An arginine on a helix of the target, a bacterial helicase-related protein, met the starting nanobody in several ways at once: through a salt bridge, a hydrogen bond to the binder's backbone and contact with a leucine. Nearby, the binder's CDR2 loop reached between that helix and the target's sheet, while CDR3 ran alongside a strand.

Target sequence: MIELLTKKHPKEKVLVFSQFADTVRYLERRLKGAGVNAMAAVSGDTSDPTSFAWRFSPGSNNKRDKIKIAEELRVLIATDVLSEGQNLQDGAILVNYDLP

Starting nanobody: EVQLVESGGGLVQAGDSLRLSCTASGRTSSIIVMAWFRQAPGKEREFVSVIISVIGLPDYADSVRGRFSISADSAKNTVYLQMNSLKPEDTAVYYCAVELKSEGSLNINLGNLSHWGQGTQVTVSS

Folding the sequences together gives this model.
């Protein structure tokens, strides 16, 4: 694990975006294998994407009292399905993971 | 303002190893993405490897997966690319690139990083 990444930004919320669902699933597998537990993947076939937005961004959705710390997400990997109508403002960093 | 200097390139034979270094100076405490790209003569620049600091997970192009390894030494503001089992197809100028965290919300595009080094030549003869 790269020390710079976890020590400097232990609570930074990251939205990782790809237009391809296969990339989202790839990244989900990679992060689970690396031991990242506060993470979820959302694509167009995900039921209830709003619940993931609340777990990722409980402050900005006024859900802090309803989302337990153990349920809160630090990393959300998503296709553009979440860009429509969801509040993800607790996330400080957006990464577009469409590699050339 | 950040400046990047690559080093460690050279001429080697197929099957050899090289380790590239990229040392950053300036606003290095803001670096949140470190990546390697390469460009062979007459070809478009292509992705090689990346570390995204807030995720902590290295990734690689399929053509180098299993042979190349990216790592970083934050105390030295340096990112490394260990290149093993080199092939003539790996011949290229290798570029270090970074993205900095700005104030407020940050939108990072891995296809278009904002800070680049001048490159180091790697030549692999058969």
């Amino acid at each position: 694990m790269i020390e710079l990444l976890t020590k400097k930004h232990p609570k930074e919320k990251v939205l990782v975006f790809s237009q391809f669902a296969d990339t989202v699933r790839y990244l989900e597998r990679r992060l689970k294998g690396a031991g990242v537990n506060a993470m979820a993947a959302v694509s167009g076939d995900t039921s209830d994407p709003t619940s993931f937005a609340w777990r990722f961004s409980p402050g900005s959705n006024n859900k802090r009292d309803k989302i337990k710390i153990a349920e809160e997400l630090r990393v959300l990997i998503a296709t553009d399905v979440l860009s429509e109508g969801q509040n993800l403002q607790d996330g400080a960093i957006l990464v577009n993971y469409d590699l050339p | 303002e950040v400046q990047l200097v690559e080093s460690g390139g050279g001429l080697v034979q197929a099957g050899d190893s090289l380790r590239l270094s990229c040392t950053a100076s300036g606003r290095t405490s803001s670096i949140i993405v470190m990546a390697w790209f390469r460009q062979a003569p007459g070809k478009e620049r292509e992705f090689v490897s990346v570390i995204i600091s807030v995720i902590g997970l290295p990734d690689y192009a399929d053509s180098v997966r299993g042979r190349f390894s990216i790592s970083a030494d934050s105390a030295k503001n340096t990112v490394y690319l260990q290149m093993n089992s080199l092939k003539p197809e790996d011949t290229a100028v290798y570029y270090c690139a970074v993205e900095l965290k700005s104030e407020g919300s940050l939108n990072i595009n891995l296809g278009n990083l904002s800070h680049w080094g001048q490159g180091t030549q790697v030549t692999v003869s058969s």

Residues are numbered sequentially along each chain, not by an antibody scheme. All structures and the effects of all swaps were computed, not measured. Each step altered the baseline, the best design up to that point.

## Step 1: I51P and D59A

Binder I51 rested against target I2, while binder D59 formed a salt bridge with that arginine, R30, and hydrogen bonds to target Y26 and Y97. With I51P and D59A, the binder was predicted to bind far less avidly. No reliable pose emerged. Alanine could not have kept the polar network, and proline may have distorted CDR2, but their effects were not separated.

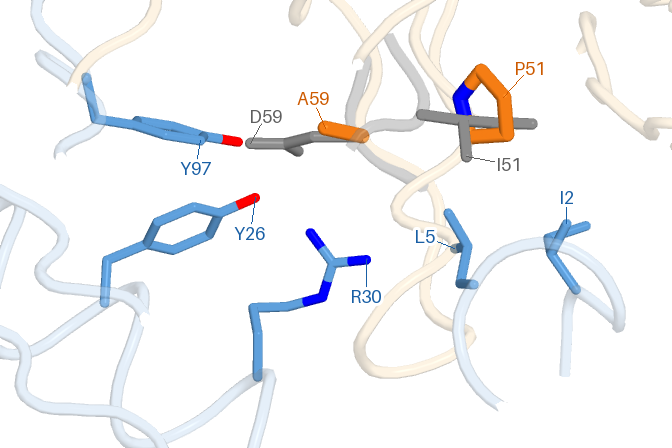
D59A and I51P laid onto the earlier pose near target I2, Y26, R30 and Y97, with old side chains gray, new ones orange and target residues blue. In every panel, a dashed line is a polar contact in that particular model; the text follows the consensus of the predictions, so the two can differ.

## Step 2: I55S

Binder I55 lay against V16 in the target's sheet and L31 in its helix. With I55S, predicted affinity fell sharply, and the binder could not be placed with confidence. A small hydroxyl side chain probably left this greasy space unfilled.

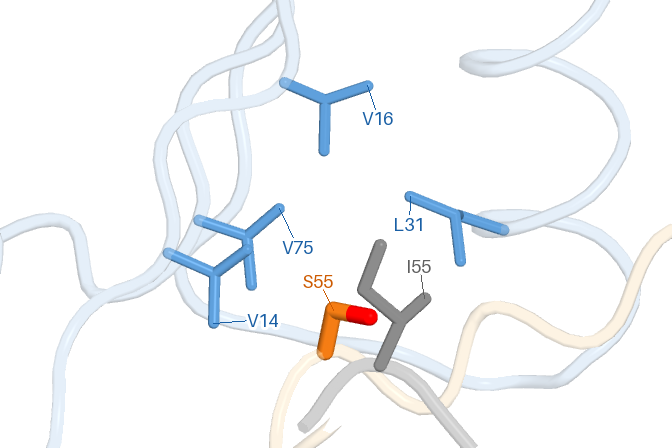
I55S beside target V14, V16, L31 and V75.

## Step 3: I51R and I55D

I51R and I55D put charges in place of the isoleucines touching, respectively, target I2 and the V16 and L31 pair. The swaps compromised predicted affinity and left the pose uncertain. Burying a carboxylate among hydrocarbons was a likely cost, although the contacts did not explain why the loss was milder than with I55S.

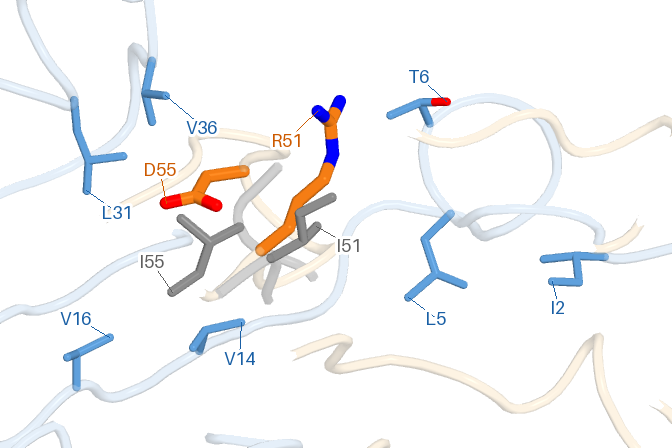
I55D and I51R near target I2, L5, V16 and L31.

## Step 4: L57D and D59H

Binder L57 leaned on target R30, L31 and A34, close to where binder D59 engaged R30 and the tyrosines. When L57D and D59H entered the baseline, modelled binding was greatly weakened. No dependable arrangement was found. Moving the acid along the loop plausibly sacrificed both nonpolar packing and a well-placed salt bridge.

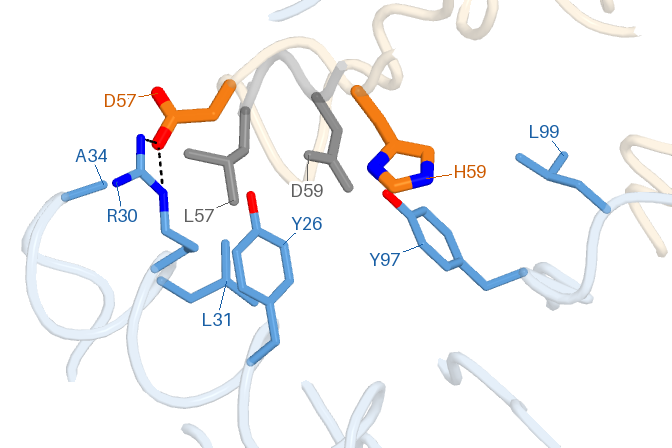
L57D and D59H with target Y26, R30, L31, A34 and Y97.

## Step 5: L57F

L57F put an aromatic ring where the leucine had met target R30, L31 and A34. The variant was predicted to bind about as well, and was not adopted. Phenylalanine still touched R30 and L31, though not A34, suggesting that this surface accepted a larger hydrophobic group without rewarding it.

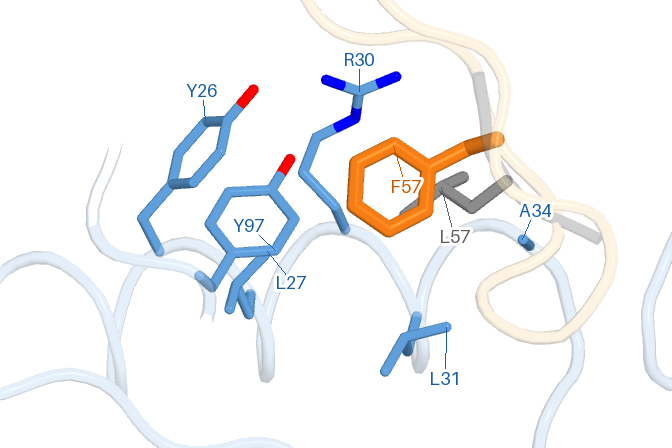
L57F beside target L27, R30, L31, A34 and Y97.

## Step 6: I52K and L110W

Binder I52 and L110 both contacted target Y97; the leucine also touched target V95 and L99 and paired its backbone with N96. With I52K and L110W, the binder was expected to bind much less avidly. Its position became uncertain. A charge in this nonpolar cluster, an oversized indole, or both could have been responsible.

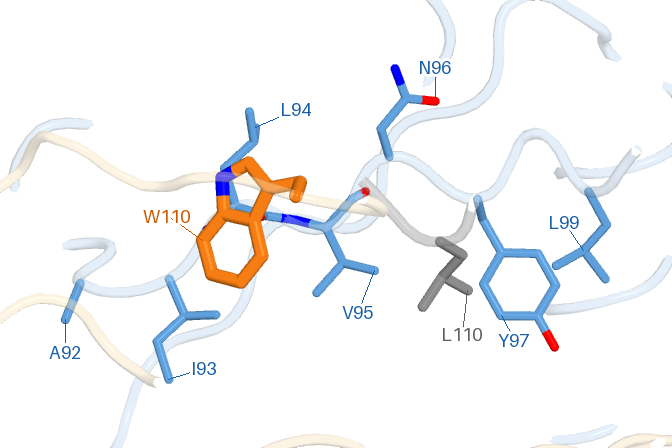
L110W laid onto the earlier pose, near target V95, N96, Y97 and L99.

## Step 7: I52L, S53I and L106W

Binder I52 touched target Y97, binder S53 touched target L5, and binder L106 made backbone hydrogen bonds with target A92 and L94. After I52L, S53I and L106W, predicted affinity stayed about level, and the baseline stood.

The new L52 and I53 kept the same partners. Tryptophan lay against target A92 and I93, but the backbone bond to A92 disappeared, as did that between binder L110 and target N96. Added packing may have offset poorer strand pairing.

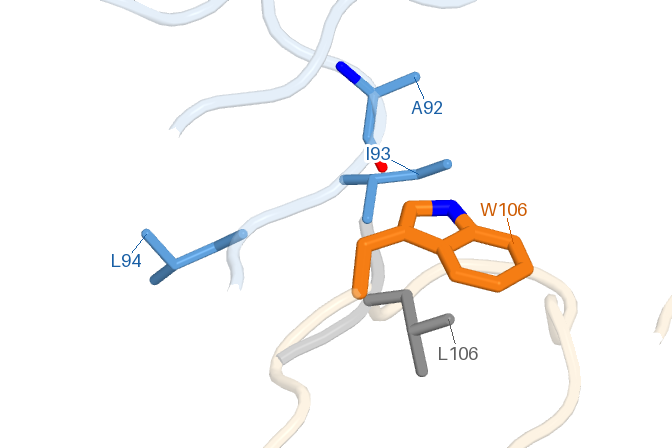
L106W beside target A92, I93 and L94.

## Step 8: K101H

Binder K101 formed a salt bridge with target E12. The K101H swap left computed affinity much as it was, and was not kept. Histidine hydrogen-bonded to E12 and touched target H9, while binder I108 gained contact with target I93. These interactions perhaps compensated for the lost ion pair.

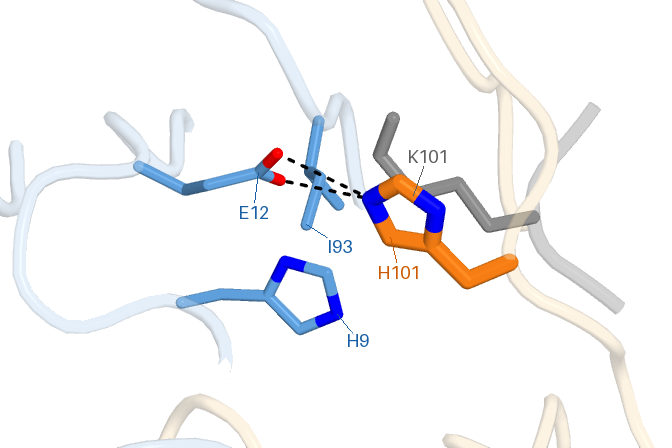
K101H with target H9, E12 and I93.

## Step 9: N107I, I108D and G111H

Binder I108 paired its backbone with target L94 and N96 and rested on V95. Binder N107 only grazed target L94, as binder G111 did target D98 and P100. When N107I, I108D and G111H were introduced, predicted binding was weakened, and no trustworthy pose remained. Aspartate facing a valine was the likeliest cause, though it was not tested alone.

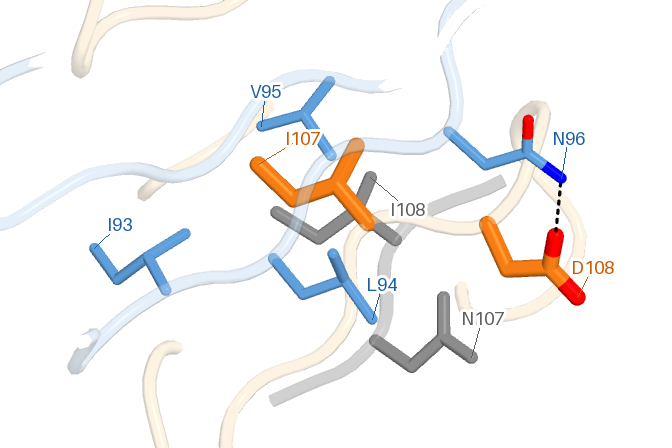
I108D and N107I along target I93, L94, V95 and N96.

## Step 10: V54Y, D59S and G104I

Binder V54 sat among target H9, V14 and I93, with a backbone hydrogen bond to R74. Binder D59 held the network around target R30, and binder G104 brushed target A92. The variant carrying V54Y, D59S and G104I was predicted to bind far worse, and could not be reliably positioned. Tyrosine may have crowded its site, and serine could not supply the salt bridge. Every replacement of D59 had accompanied a large loss, but always alongside other swaps.

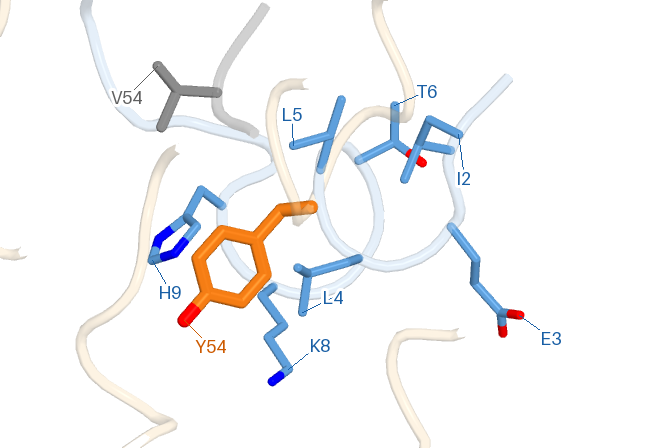
V54Y laid onto the earlier pose, near target L5, T6, K8 and H9.

## Step 11: P58I

Binder P58 hydrogen-bonded through its backbone to target R30. With P58I, the binder was predicted to bind more avidly, and this became the baseline.

The backbone bond persisted, and the changes lay elsewhere: binder I55 reached target V75 and binder L57 reached target Y97, while binder I51 left target I2. Removing proline's ring may have let the loop settle its hydrophobic side chains more snugly.

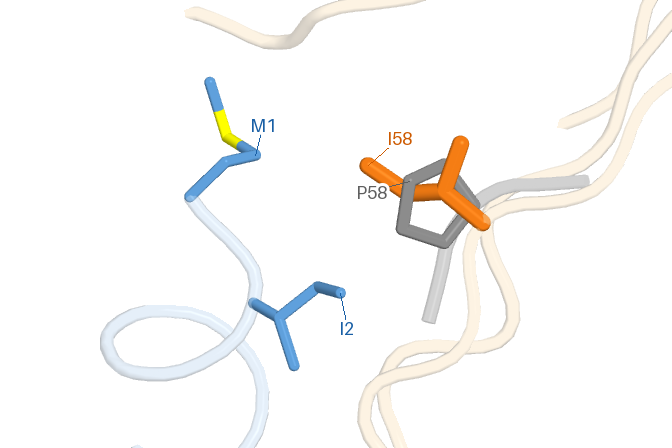
P58I, shown with target M1 and I2.

## Step 12: K101R and S105P

Binder K101 was paired with target E12, and binder S105 skimmed target A92. With K101R and S105P, predicted affinity increased, and both were carried forward.

Arginine kept the salt bridge and lay against target H9 and I93, contacts that binder V54 gave up. Binder I51 regained target I2, and the proline remained peripheral. Arginine's ability to combine charge with packing may have helped, as may a stiffer CDR3; neither swap was isolated.

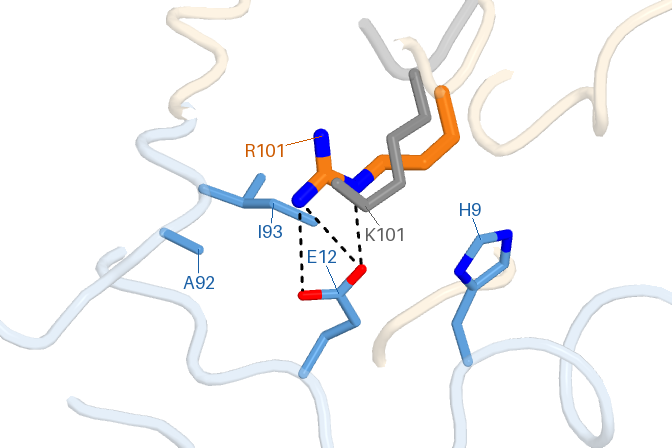
K101R among target H9, E12, A92 and I93.

## Step 13: V54I and L110I

Binder V54 now touched target E12 and V14, while binder L110 lay on target V95, Y97 and L99. Together, V54I and L110I made little difference to predicted affinity, and the baseline stayed.

Binder I54 contacted target H9, V14 and I93, and binder I110 preserved the leucine's interactions, but binder L57 lost its packing against target R30. Both swapped positions appeared to tolerate a similar aliphatic shape.

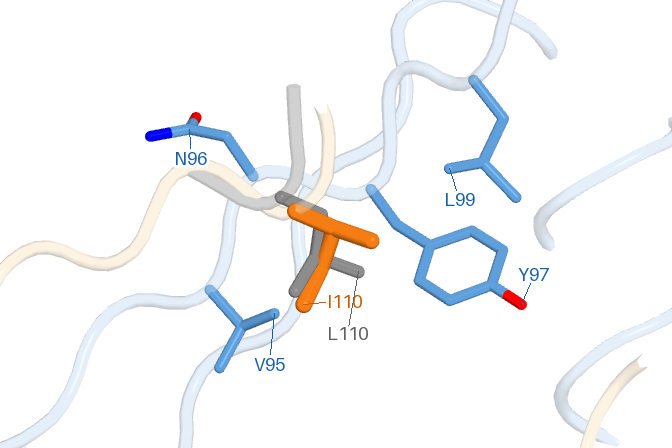
L110I beside target V95, N96, Y97 and L99.

## Step 14: V54I and N109D

The binder valine touching target E12 and V14 was changed again, along with binder N109, which scarcely met target N96. When V54I and N109D entered the baseline, modelled binding was essentially unchanged, and the pair was dropped.

The isoleucine touched target V14 and I93, the aspartate lay near the like charge of target D98, and binder I51 lost target I2. Repulsion might have cancelled a packing gain, or both swaps might have mattered little.

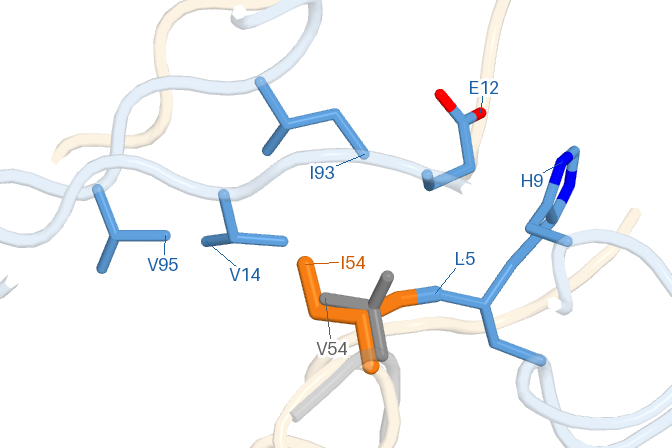
V54I with target H9, E12, V14 and I93.

## Step 15: I51K, V54I and N107Q

Binder I51 touched target I2, and binder V54 touched target E12 and V14. Binder N107 by now rested on target L94 and hydrogen-bonded to N96. The variant with I51K, V54I and N107Q was predicted to bind better, and became the baseline.

Lysine only brushed target L5, isoleucine met target V14 and I93, and glutamine kept target L94 without the hydrogen bond. Elsewhere, binder T28 reached target I2, and the backbones of binder L110 and G111 gained hydrogen bonds to target D98. A small reseating of the binder may explain the gain, which could not be assigned to any one swap.

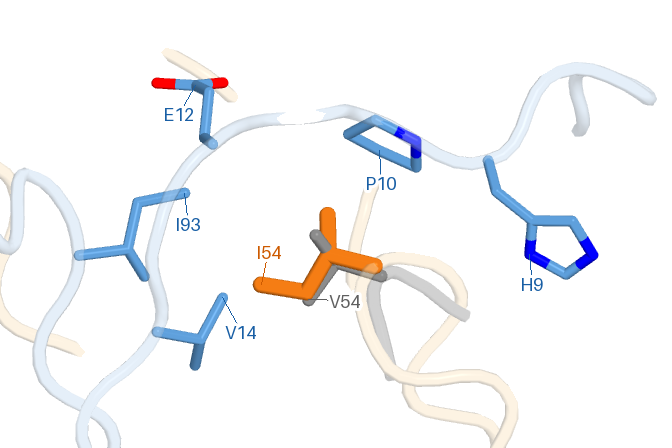
V54I among target H9, P10, E12, V14 and I93.

## Step 16: G56E

Binder G56 made only glancing contact with target A34. With G56E, the binder was expected to bind much as before, so glycine stayed. Glutamate merely skirted target A34 and V36, while binder T28 lost target I2 and binder I52 lost target Y97. The charge was probably tolerated because it remained exposed to water at the rim.

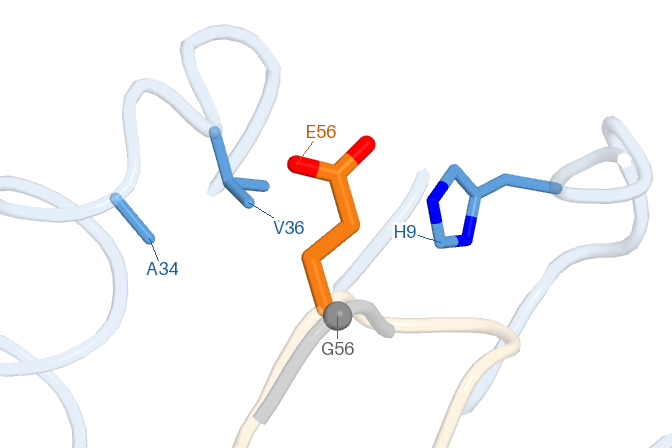
G56E near target H9, A34 and V36.

## Step 17: P105Q and L110E

Binder P105 hardly touched target A92. Binder L110 nestled against target V95, Y97 and L99, with backbone bonds to N96 and D98. After P105Q and L110E, predicted affinity dropped steeply, and the pair was discarded.

Glutamate kept only faint contact with target L94 and N96, and glutamine met target Q89. Binder L106 gained target I93 but lost its backbone bond to A92; binder I54 lost its bond to target R74, and binder F47 left target P100. A charge on the hydrophobic patch probably displaced the strand and shifted the binder, although P105Q may have contributed.

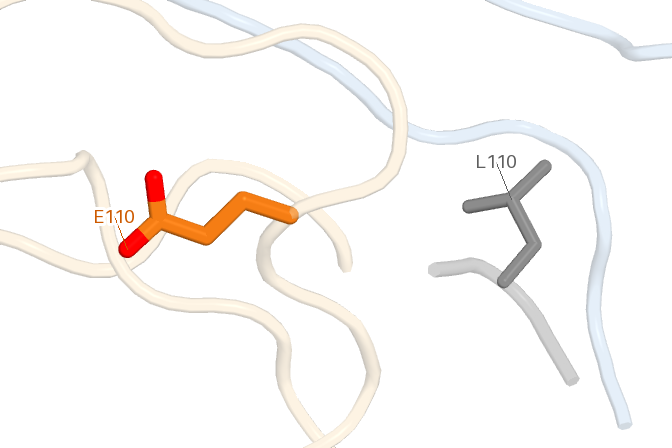
L110E, with the old binder laid onto the new pose.

## Step 18: G56S

G56S added a small polar side chain to the binder glycine that grazed target A34. The swap spared predicted affinity without improving it, and was not kept. Serine was just as marginal against A34, and binder I52 lost target Y97. As with glutamate, the position seemed to offer little for a side chain to grip.

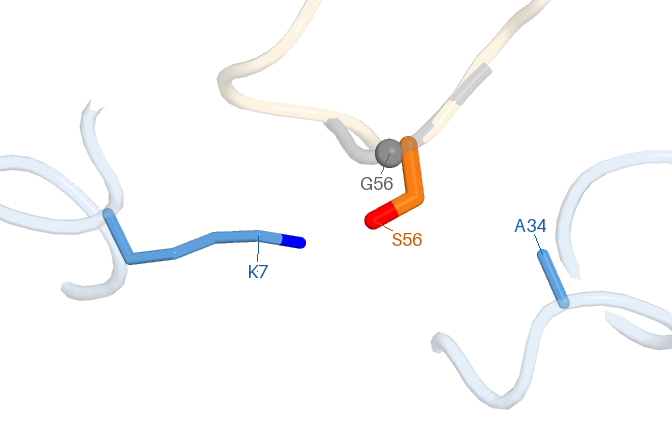
G56S near target K7 and A34.

## What the predictions favored

The best design came from step 15 and carried I51K, V54I, P58I, K101R, S105P and N107Q. It was predicted to bind far better than the starting nanobody, with a confidently modelled interface.

Final sequence: EVQLVESGGGLVQAGDSLRLSCTASGRTSSIIVMAWFRQAPGKEREFVSVKISIIGLIDYADSVRGRFSISADSAKNTVYLQMNSLKPEDTAVYYCAVELRSEGPLQINLGNLSHWGQGTQVTVSS

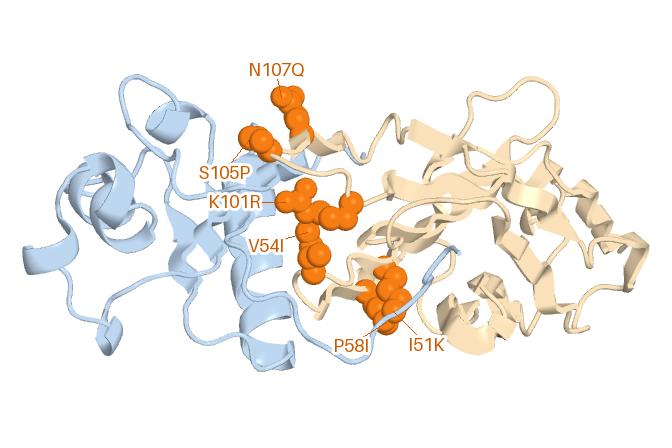
The whole final complex, with the target pale blue, the binder pale orange and side chains that differ from the start as orange spheres.

The predictions favored a hydrophobic CDR2 with a polar anchor. Binder positions 52, 54, 55 and 57 suited nonpolar side chains, with the clearest evidence at I55, between the target's helix and sheet. Aspartate at binder position 59 matched target R30, Y26 and Y97. Next to it, isoleucine in place of proline at 58 was the only gain traced to a single swap.

In CDR3, they favored backbone pairing of binder positions 106, 108 and 110 with target A92, L94 and N96, supported by isoleucine at 108 and leucine or isoleucine at 110. Binder position 101 suited a partner for target E12, with arginine in the best design, while position 56 accepted glycine, serine or glutamate alike.

The designs that fared badly put polar or charged groups at binder positions 52, 55, 57, 108 or 110, removed D59, or placed large aromatics at 54 or 110. Most of those swaps came in combinations, so individual blame remained uncertain. Taken together, the predictions favored keeping the buried side chains aliphatic and the strand paired, with charges only where they had a partner or access to water.